User: What surface does this nanobody cover on its target, a bacterial manganese/iron transport system ATP-binding protein?

Target: MVGIIGPNGAGKTTLLTLVNGLGKLLQGRVEVLGYSLQKGCPAFLRRRIGYVPQIQNIDPRMPVSVREVVMMGRYGRLGLLRRPGPADRRVVDSMLQLVGMSHLASRPIGHLSGGEQQRVAIARALAQEPEILLLDEPTAALDRRARVEIMTLVSEIHRSRHLTTLMVTHELKTAAAVCDRLILMKEGRIWAQGTPAEVLREEVLDLLFGGENMMENAIALQ

Starting nanobody: QVQLVESGGGLVQSGDSLRLSCTASGRKFRYLEMGWYRQAPGKRRELVADIEVFGYTYYADSVKGRFTISRDNTKDTVYLQMNSLKPEDTAVYYCNADSVVDFKEYWGKGTQVTVSS

Predicted starting complex, target first:
Amino acid sequence: MVGIIGPNGAGKTTLLTLVNGLGKLLQGRVEVLGYSLQKGCPAFLRRRIGYVPQIQNIDPRMPVSVREVVMMGRYGRLGLLRRPGPADRRVVDSMLQLVGMSHLASRPIGHLSGGEQQRVAIARALAQEPEILLLDEPTAALDRRARVEIMTLVSEIHRSRHLTTLMVTHELKTAAAVCDRLILMKEGRIWAQGTPAEVLREEVLDLLFGGENMMENAIALQ
Amino acid sequence: QVQLVESGGGLVQSGDSLRLSCTASGRKFRYLEMGWYRQAPGKRRELVADIEVFGYTYYADSVKGRFTISRDNTKDTVYLQMNSLKPEDTAVYYCNADSVVDFKEYWGKGTQVTVSS
């Protein structure tokens, strides 16, 4: 599991959305699962890439049920003229169980807590049956308990389903606990990458923040 | 290693404002994710607000819109501006620091905030 970290405006979401083709590639190259994205991301490839967007406030009056939201993850596999069948309903029910939301399947999505809404968003992405899971700030709007619960869930899903998982987050302690590698970004550039222990060091972070005393830090780093 | 000293607590009336301060010493402040917790008598300690290394903030629902956390890296100090105080806000307020480089957590001794009706 790879964590993309850095200050706000560092280009983290832009980098993440290049992988699934939602972002526009202006320069350079991106390859996903062996395919070049120079000419965009084809539909067959997008079906293999699940995306969990940053949490947004949902209108409490939205009439769409939890089950219906998760079913949306199946439509890319169904094609234009097909309806969900028993197999699709089984996948949806299995994903709801996986994220611990089966008991609220009939509830309107707008009635859920932020943490519950996030579990549903994860289930929707998983209903697609992806090989790659992209998460954009999956805990940003959540209380501390819900953050831990969501990240524990994501880590378990990553391992049990053998996913390649990329996560954008600003939460350094969480990223260090769940990620095998970190990519530290600043001002649209990769500043450092490696294991959490290699990236989350005073020497690396001092360069990122400009140091508390630039002259003294520069001398100390010789 | 890190020492946290809170100040700014006291007795106030409902609707008043207070500003809590917590000064950190003993380690570079900018690597500390800072937070405020509170514990009312007979209740569990709960997170009130935190501010992360990159400046992102979190607030408990019970204080959102009324409390503001901020930090001043030049003074090694985190602040909690508490507006529109209610009797329910009465508690001991604790400063918390969590280092992103050594993964150690530190606590202050707490400061009492009492809000009379």
């Amino acid at each position: 599991m790879v964590g993309i970290i850095g200050p706000n405006g560092a280009g983290k979401t832009t980098l993440l959305t290049l992988v699934n083709g939602l972002g526009k590639l202006l320069q350079g190259r991106v390859e996903v699962l062996g395919y070049s994205l120079q000419k965009g991301c084809p539909a067959f490839l997008r079906r293999r890439i699940g995306y969990v967007p940053q949490i947004q406030n949902i209108d409490p009056r939205m009439p769409v049920s939890v089950r219906e939201v998760v079913m949306m993850g199946r439509y890319g596999r169904l094609g234009l003229l097909r309806r969900p069948g028993p197999a699709d309903r089984r996948v949806v029910d299995s994903m709801l169980q996986l994220v611990g939301m089966s008991h609220l399947a009939s509830r309107p999505i707008g009635h859920l807590s932020g943490g519950e809404q996030q579990r549903v968003a994860i289930a929707r992405a998983l209903a697609q049956e992806p090989e790659i899971l992209l998460l954009d700030e999956p805990t940003a709007a959540l209380d501390r308990r819900a953050r831990v619960e969501i990240m524990t869930l994501v880590s378990e899903i990553h391992r049990s389903r053998h996913l390649t998982t990329l996560m954008v987050t600003h939460e350094l302690k969480t990223a260090a606990a769940v990620c095998d590698r970190l990519i530290l970004m600043k001002e649209g550039r990769i500043w450092a990458q490696g294991t959490p222990a290699e990236v989350l060091r005073e020497e690396v972070l001092d360069l990122l923040f400009g140091g508390e005393n630039m002259m003294e830090n520069a001398i100390a780093l010789q | 290693q890190v020492q946290l000293v809170e100040s700014g607590g006291g007795l106030v009336q409902s609707g008043d404002s207070l500003r809590l301060s917590c000064t950190a010493s003993g380690r570079k402040f900018r690597y500390l994710e800072m937070g405020w917790y509170r514990q009312a008598p007979g209740k569990r300690r709960e997170l009130v607000a935190d501010i992360e290394v990159f400046g992102y903030t979190y607030y408990a629902d019970s204080v959102k819109g009324r409390f503001t956390i901020s930090r001043d890296n030049t003074k090694d100090t985190v602040y909690l501006q508490m507006n529109s105080l209610k009797p329910e806000d009465t508690a001991v307020y604790y400063c918390n620091a969590d280092s992103v480089v050594d993964f150690k957590e530190y606590w202050g001794k707490g400061t009492q905030v009492t809000v009379s009706s």

Model: It covers loops and helices where hydrophobic side chains lie among charged ones. All structures and outcomes here are computed, not measured. Residues are numbered sequentially along each chain, without an antibody scheme.

User: True or false: the binder mutations p.Val53Ile/p.Asp98Tyr would boost affinity.

Model: True, predicted affinity goes up, making this the running best. In CDR2, the larger Ile53 keeps valine's contacts with target Leu172 and Phe209. In CDR3, Tyr98 still touches target Lys173, whose salt bridge passes to binder Glu105. Neither mutation can be credited alone.

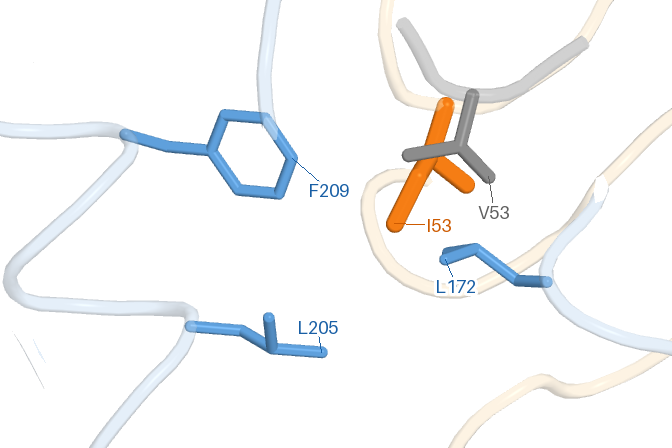
p.Val53Ile, old side chain gray and new orange, with target Leu172, Leu205 and Phe209 in blue. The close-ups each come from a single predicted structure, whose polar contacts are dashed; the discussion ignores those that don't recur across predictions.

User: Up, down, or flat: binding after p.Arg27His/p.Glu52Asn/p.Tyr98Glu?

Model: Up, by prediction, and all three carry forward. His27 in CDR1 gives up a salt bridge to target Glu202, while Glu98 regains one with target Lys173. Asn52 hydrogen-bonds to the backbone of target His170, and shedding its negative charge may help beside target Glu171.

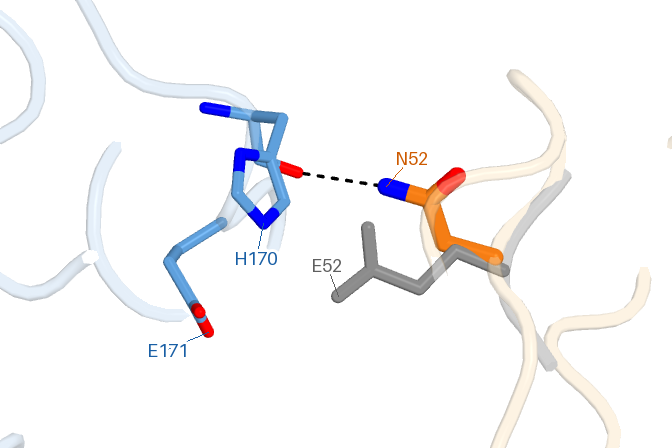
p.Glu52Asn with target His170 and Glu171.

User: Is the p.Phe103Trp design worse at binding than the running best?

Model: No, it is predicted to be better and becomes the running best. Both CDR3 side chains lie against target Leu172, Lys173 and Ala176, but tryptophan's broader ring probably covers them more fully.

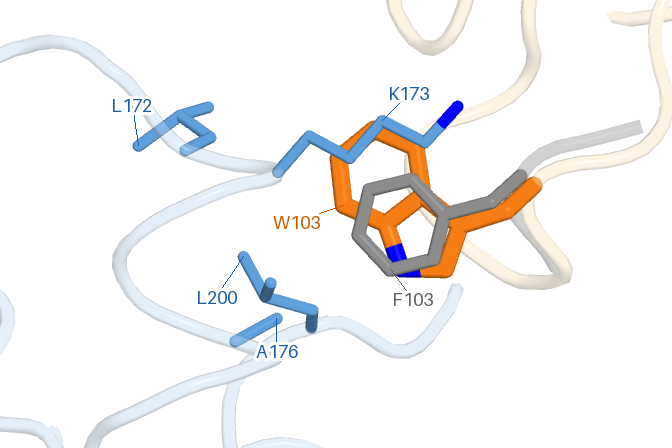
p.Phe103Trp with target Leu172, Lys173 and Ala176.

User: If the p.Tyr58Phe/p.Val100Leu design were made, would it lose grip?

Model: Yes, its modelled grip loosens greatly. Phe58 in CDR2 retains target Arg147 but loses Asp143 and Arg144, including a backbone hydrogen bond. Leu100 in CDR3 presses closer to target Leu172, Leu200 and Leu205, yet the pair still fares badly.

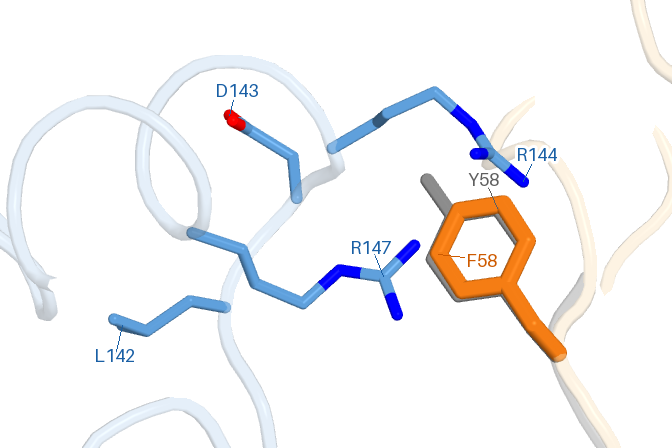
p.Tyr58Phe with target Asp143, Arg144 and Arg147.

User: Is p.Asp50Asn/p.Phe54Tyr deleterious to binding?

Model: Yes, severely so in the prediction. Neutral Asn50 forfeits the salt bridge to target Arg144. Tyr54 keeps phenylalanine's target partners, Gly6, Pro7, Leu172, Leu208 and Phe209, though its hydroxyl may suit that nonpolar pocket poorly.

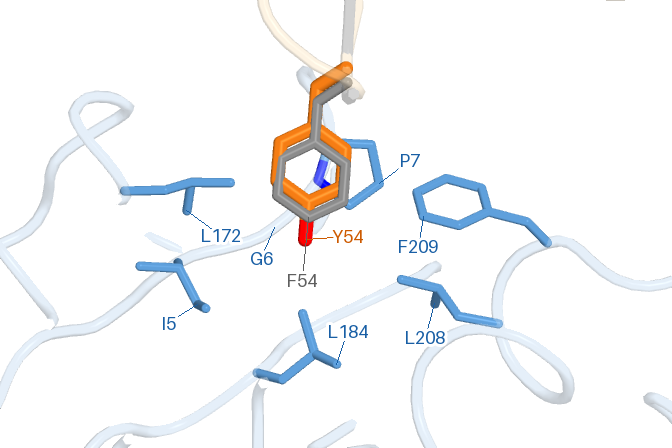
p.Phe54Tyr with target Pro7, Leu172, Leu208 and Phe209.

User: Does p.Asn52Ser/p.Val101Pro/p.Trp103Phe cost us anything?

Model: Yes, much predicted binding is lost. The shorter Ser52 drops the hydrogen bond to target His170, and Pro101 shifts from target Arg201 and Glu202 to Leu200. Phe103 also undoes the earlier gain from tryptophan.

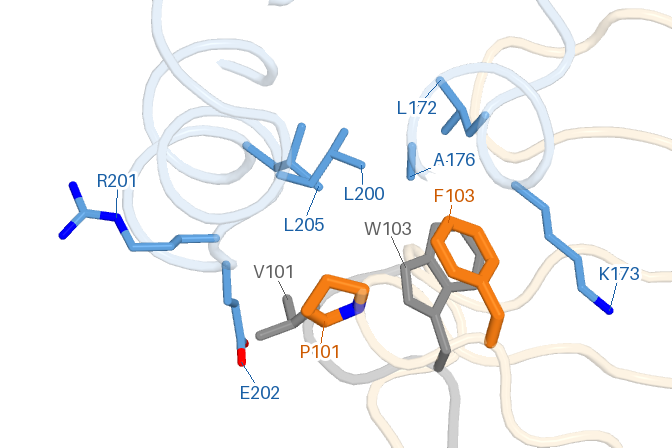
p.Val101Pro/p.Trp103Phe with target Leu172, Leu200, Arg201 and Glu202.

User: True or false: p.Phe54Thr/p.Tyr56Trp would boost affinity.

Model: False; computed affinity falls steeply. Small Thr54 no longer reaches target Leu172, Leu208 or Phe209. Trp56 keeps only target His170, losing tyrosine's hydrogen bonds to target Lys12 and the Asn8 backbone.

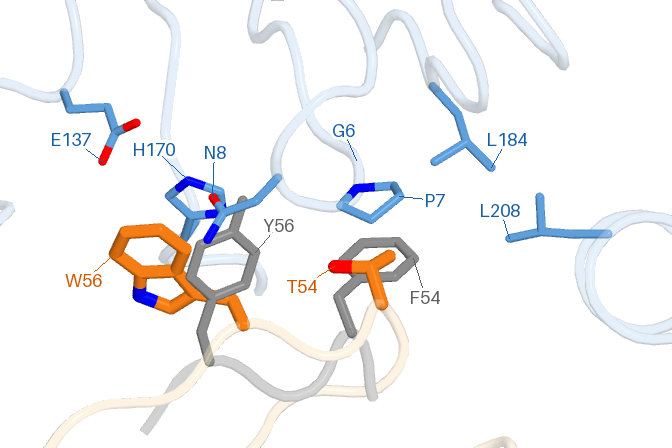
p.Phe54Thr/p.Tyr56Trp with target Gly6, Pro7, Asn8 and His170.

User: Up, down, or flat: binding after p.Glu98Trp/p.Val100Ser?

Model: Far down, by prediction. Trp98 cannot form glutamate's salt bridge, and it occupies target Leu172 and Lys173 while binder Trp103 loses both, suggesting that the rings compete. Ser100, like valine, only grazes the target.

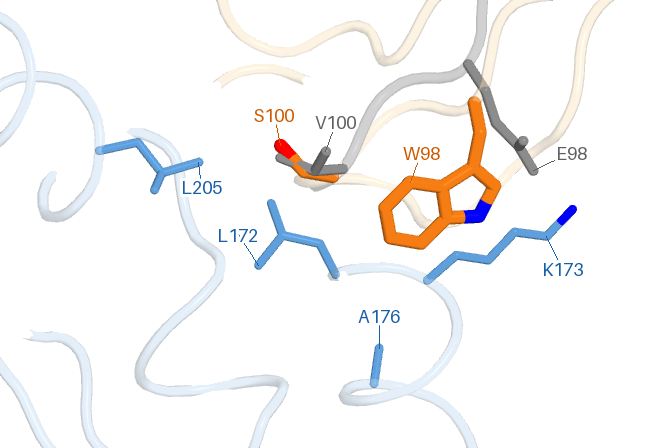
p.Glu98Trp/p.Val100Ser with target Leu172, Lys173 and Leu205.

User: Is p.Asn52Lys/p.Trp103Phe worse at binding than the running best?

Model: Yes, it is expected to be worse. Lys52 trades the hydrogen bond with target His170 for a salt bridge with target Glu171. The smaller ring at 103 could account for the decline, so lysine's own effect is unclear.

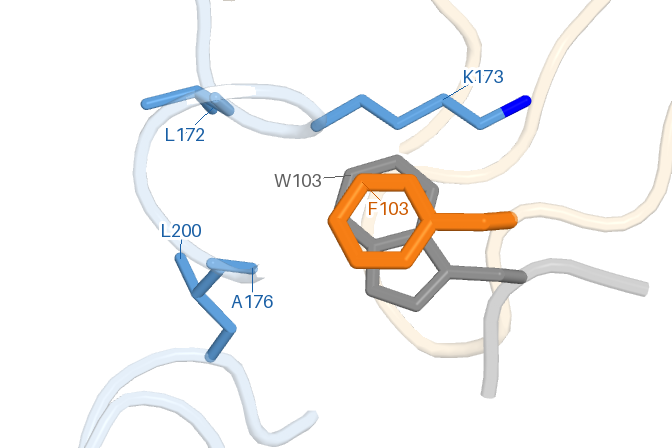
p.Trp103Phe with target Leu172, Lys173, Ala176 and Leu200.

User: Would a p.Trp103Leu design lose grip?

Model: Yes, its predicted grip loosens sharply. Leucine makes no lasting contact where tryptophan covers target Leu172, Lys173 and Ala176. Hydrophobicity alone seems insufficient without a broad ring.

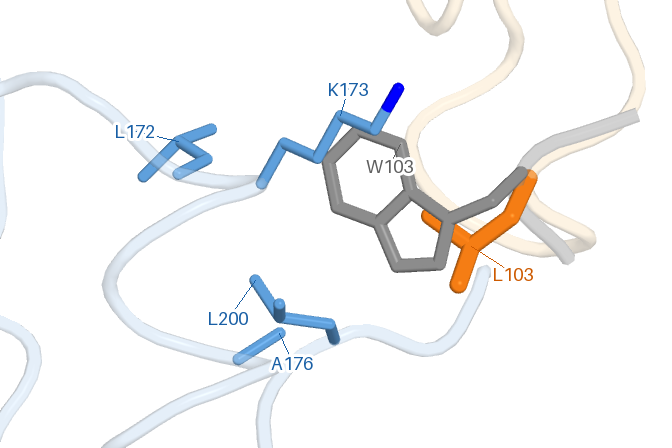
p.Trp103Leu with target Leu172, Lys173 and Ala176.

User: Is p.Phe54Lys deleterious to binding?

Model: Yes, it is predicted to be highly deleterious. The modelled pose is too uncertain to assign new contacts, but burying a charge in phenylalanine's hydrophobic pocket is plausibly costly.

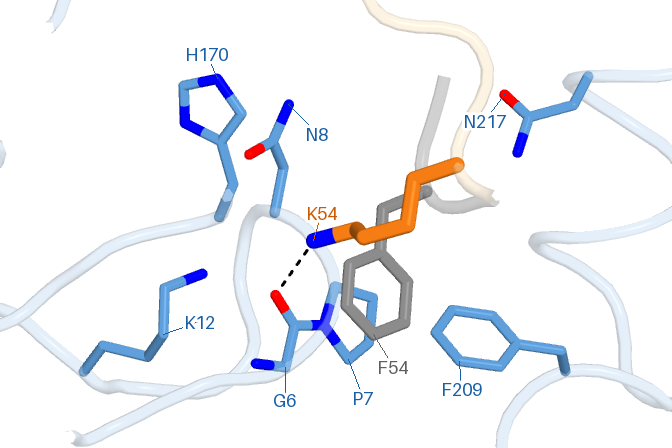
p.Phe54Lys with target Gly6, Pro7 and Phe209.

User: Does p.Tyr56Ser cost us anything?

Model: Yes, computed binding weakens. Serine still touches target His170 but loses Pro7 and the hydrogen bonds to Asn8 and Lys12. A hydroxyl apparently needs tyrosine's reach here. Binder Tyr58 also lets go of target Arg144.

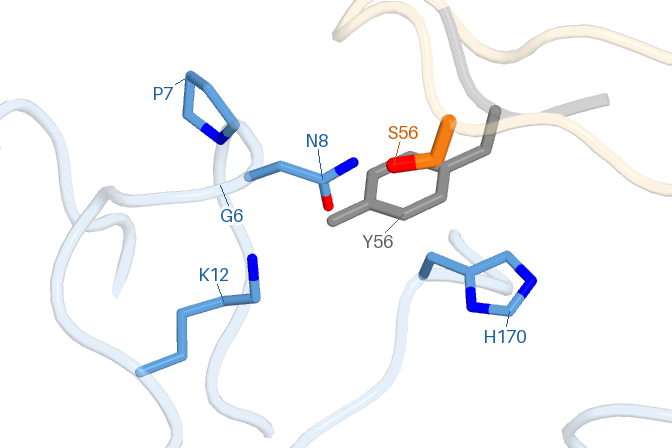
p.Tyr56Ser with target Asn8, Lys12 and His170.

User: True or false: p.Lys28Arg/p.Ile53Val/p.Tyr56Pro would boost affinity.

Model: False; predicted affinity drops a long way. Arg28 preserves the salt bridge to target Asp206, but Val53 loses target Leu172. Pro56 lacks the hydrogen bonds to target Asn8 and Lys12, and may also strain CDR2.

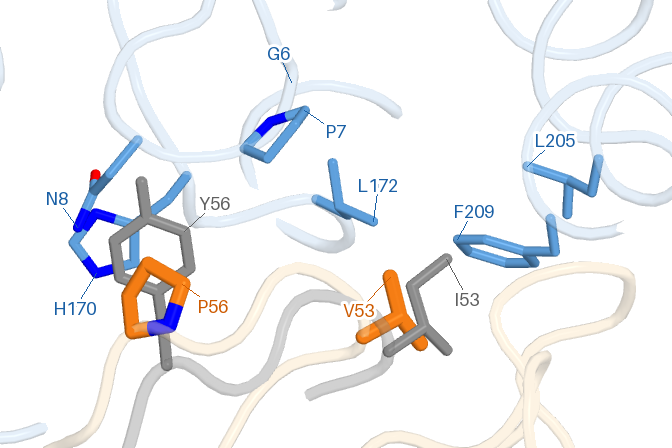
p.Ile53Val/p.Tyr56Pro with target Asn8, His170, Leu172 and Phe209.

User: Up, down, or flat: binding after p.Ile53Val/p.Val101Leu/p.Trp103Phe?

Model: Down, as modelled. Val53 loses target Leu172, and Leu101 keeps target Arg201 but not Glu202. Phe103 adds target Leu200, although it reverses a mutation that is favorable on its own.

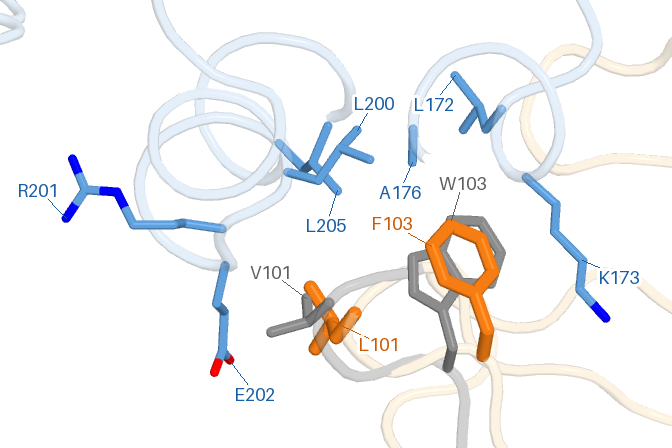
p.Val101Leu/p.Trp103Phe with target Leu172, Leu200, Arg201 and Glu202.

User: Is p.Lys28Glu/p.Tyr56Gln/p.Tyr58Glu worse at binding than the running best?

Model: Yes, the prediction is worse. Reversing the charge at 28 breaks the salt bridge to target Asp206. Gln56 hydrogen-bonds to target Gly6 and Asn8 but loses Lys12. Glu58 pairs with target Arg147, yet sits near target Glu171, which may repel it.

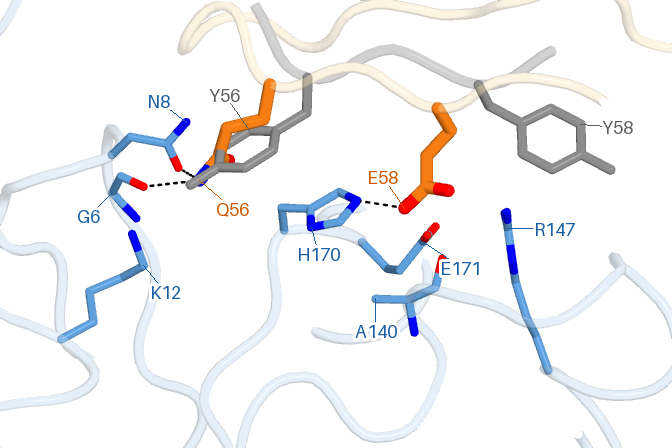
p.Tyr56Gln/p.Tyr58Glu with target Gly6, Asn8, Arg147 and Glu171.

User: Would a p.Tyr31His design lose grip?

Model: No, its expected grip stays about the same, and the running best keeps tyrosine. Histidine in CDR1 still rests on target Glu202 and Leu205 and hydrogen-bonds to Asp206, so the lost bond to the Glu202 backbone seems dispensable.

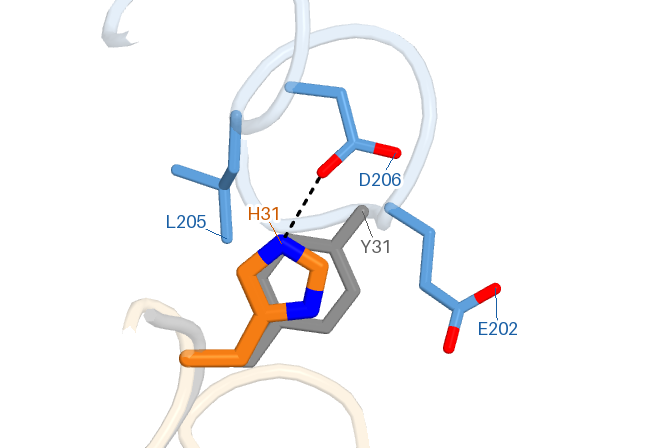
p.Tyr31His with target Glu202, Leu205 and Asp206.

User: Is p.Asn52Asp/p.Trp103Phe deleterious to binding?

Model: Yes, predicted binding suffers heavily. Asp52 still hydrogen-bonds to target His170, though no longer to its backbone. Phe103 keeps tryptophan's partners, while binder Tyr58 loses target Arg144 and Arg147. Lys52 costs less alongside the same Phe103, suggesting that negative charge is unwelcome near target Glu171.

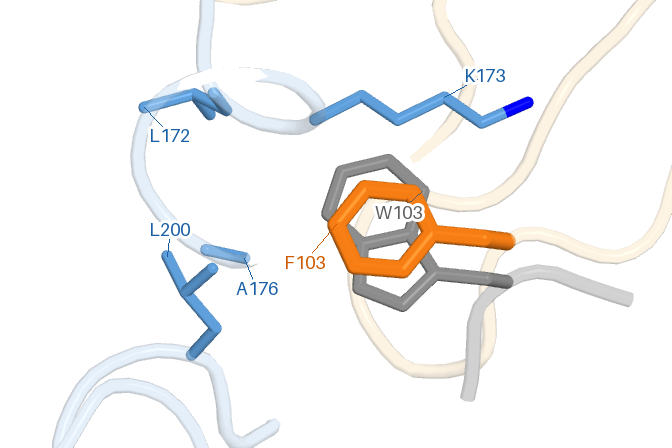
p.Trp103Phe with target Leu172, Lys173, Ala176 and Leu200.

User: Which design is best overall?

Model: The one carrying p.Arg27His/p.Glu52Asn/p.Val53Ile/p.Asp98Glu/p.Phe103Trp. It is predicted to bind far better than the start, with a confidently modelled interface.

Final nanobody: QVQLVESGGGLVQSGDSLRLSCTASGHKFRYLEMGWYRQAPGKRRELVADINIFGYTYYADSVKGRFTISRDNTKDTVYLQMNSLKPEDTAVYYCNAESVVDWKEYWGKGTQVTVSS

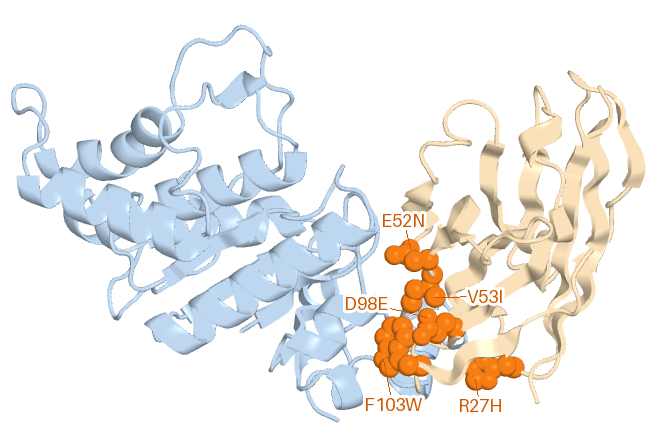
The final complex, target pale blue and binder pale orange, with side chains that differ from the start as orange spheres.

User: What does this target want from a binder?

Model: The predictions favor three aromatic anchors on the binder: Phe54 in the hydrophobic pocket by target Leu208 and Phe209, Tyr56 reaching target Asn8 and Lys12, and Trp103 across target Leu172, Lys173 and Ala176. Single mutations support each.

Combined mutations suggest, less firmly, neutral Asn52, hydrophobic Ile53 and hydrogen-bonding Tyr58, plus salt bridges from binder Lys28, Asp50 and Glu98 to target Asp206, Arg144 and Lys173, respectively. Binder position 31 accepts tyrosine or histidine.

The predictions disfavor lysine at binder position 54 and smaller side chains at 56 or 103, and probably also an acid at 52 or a second tryptophan at 98 crowding Trp103.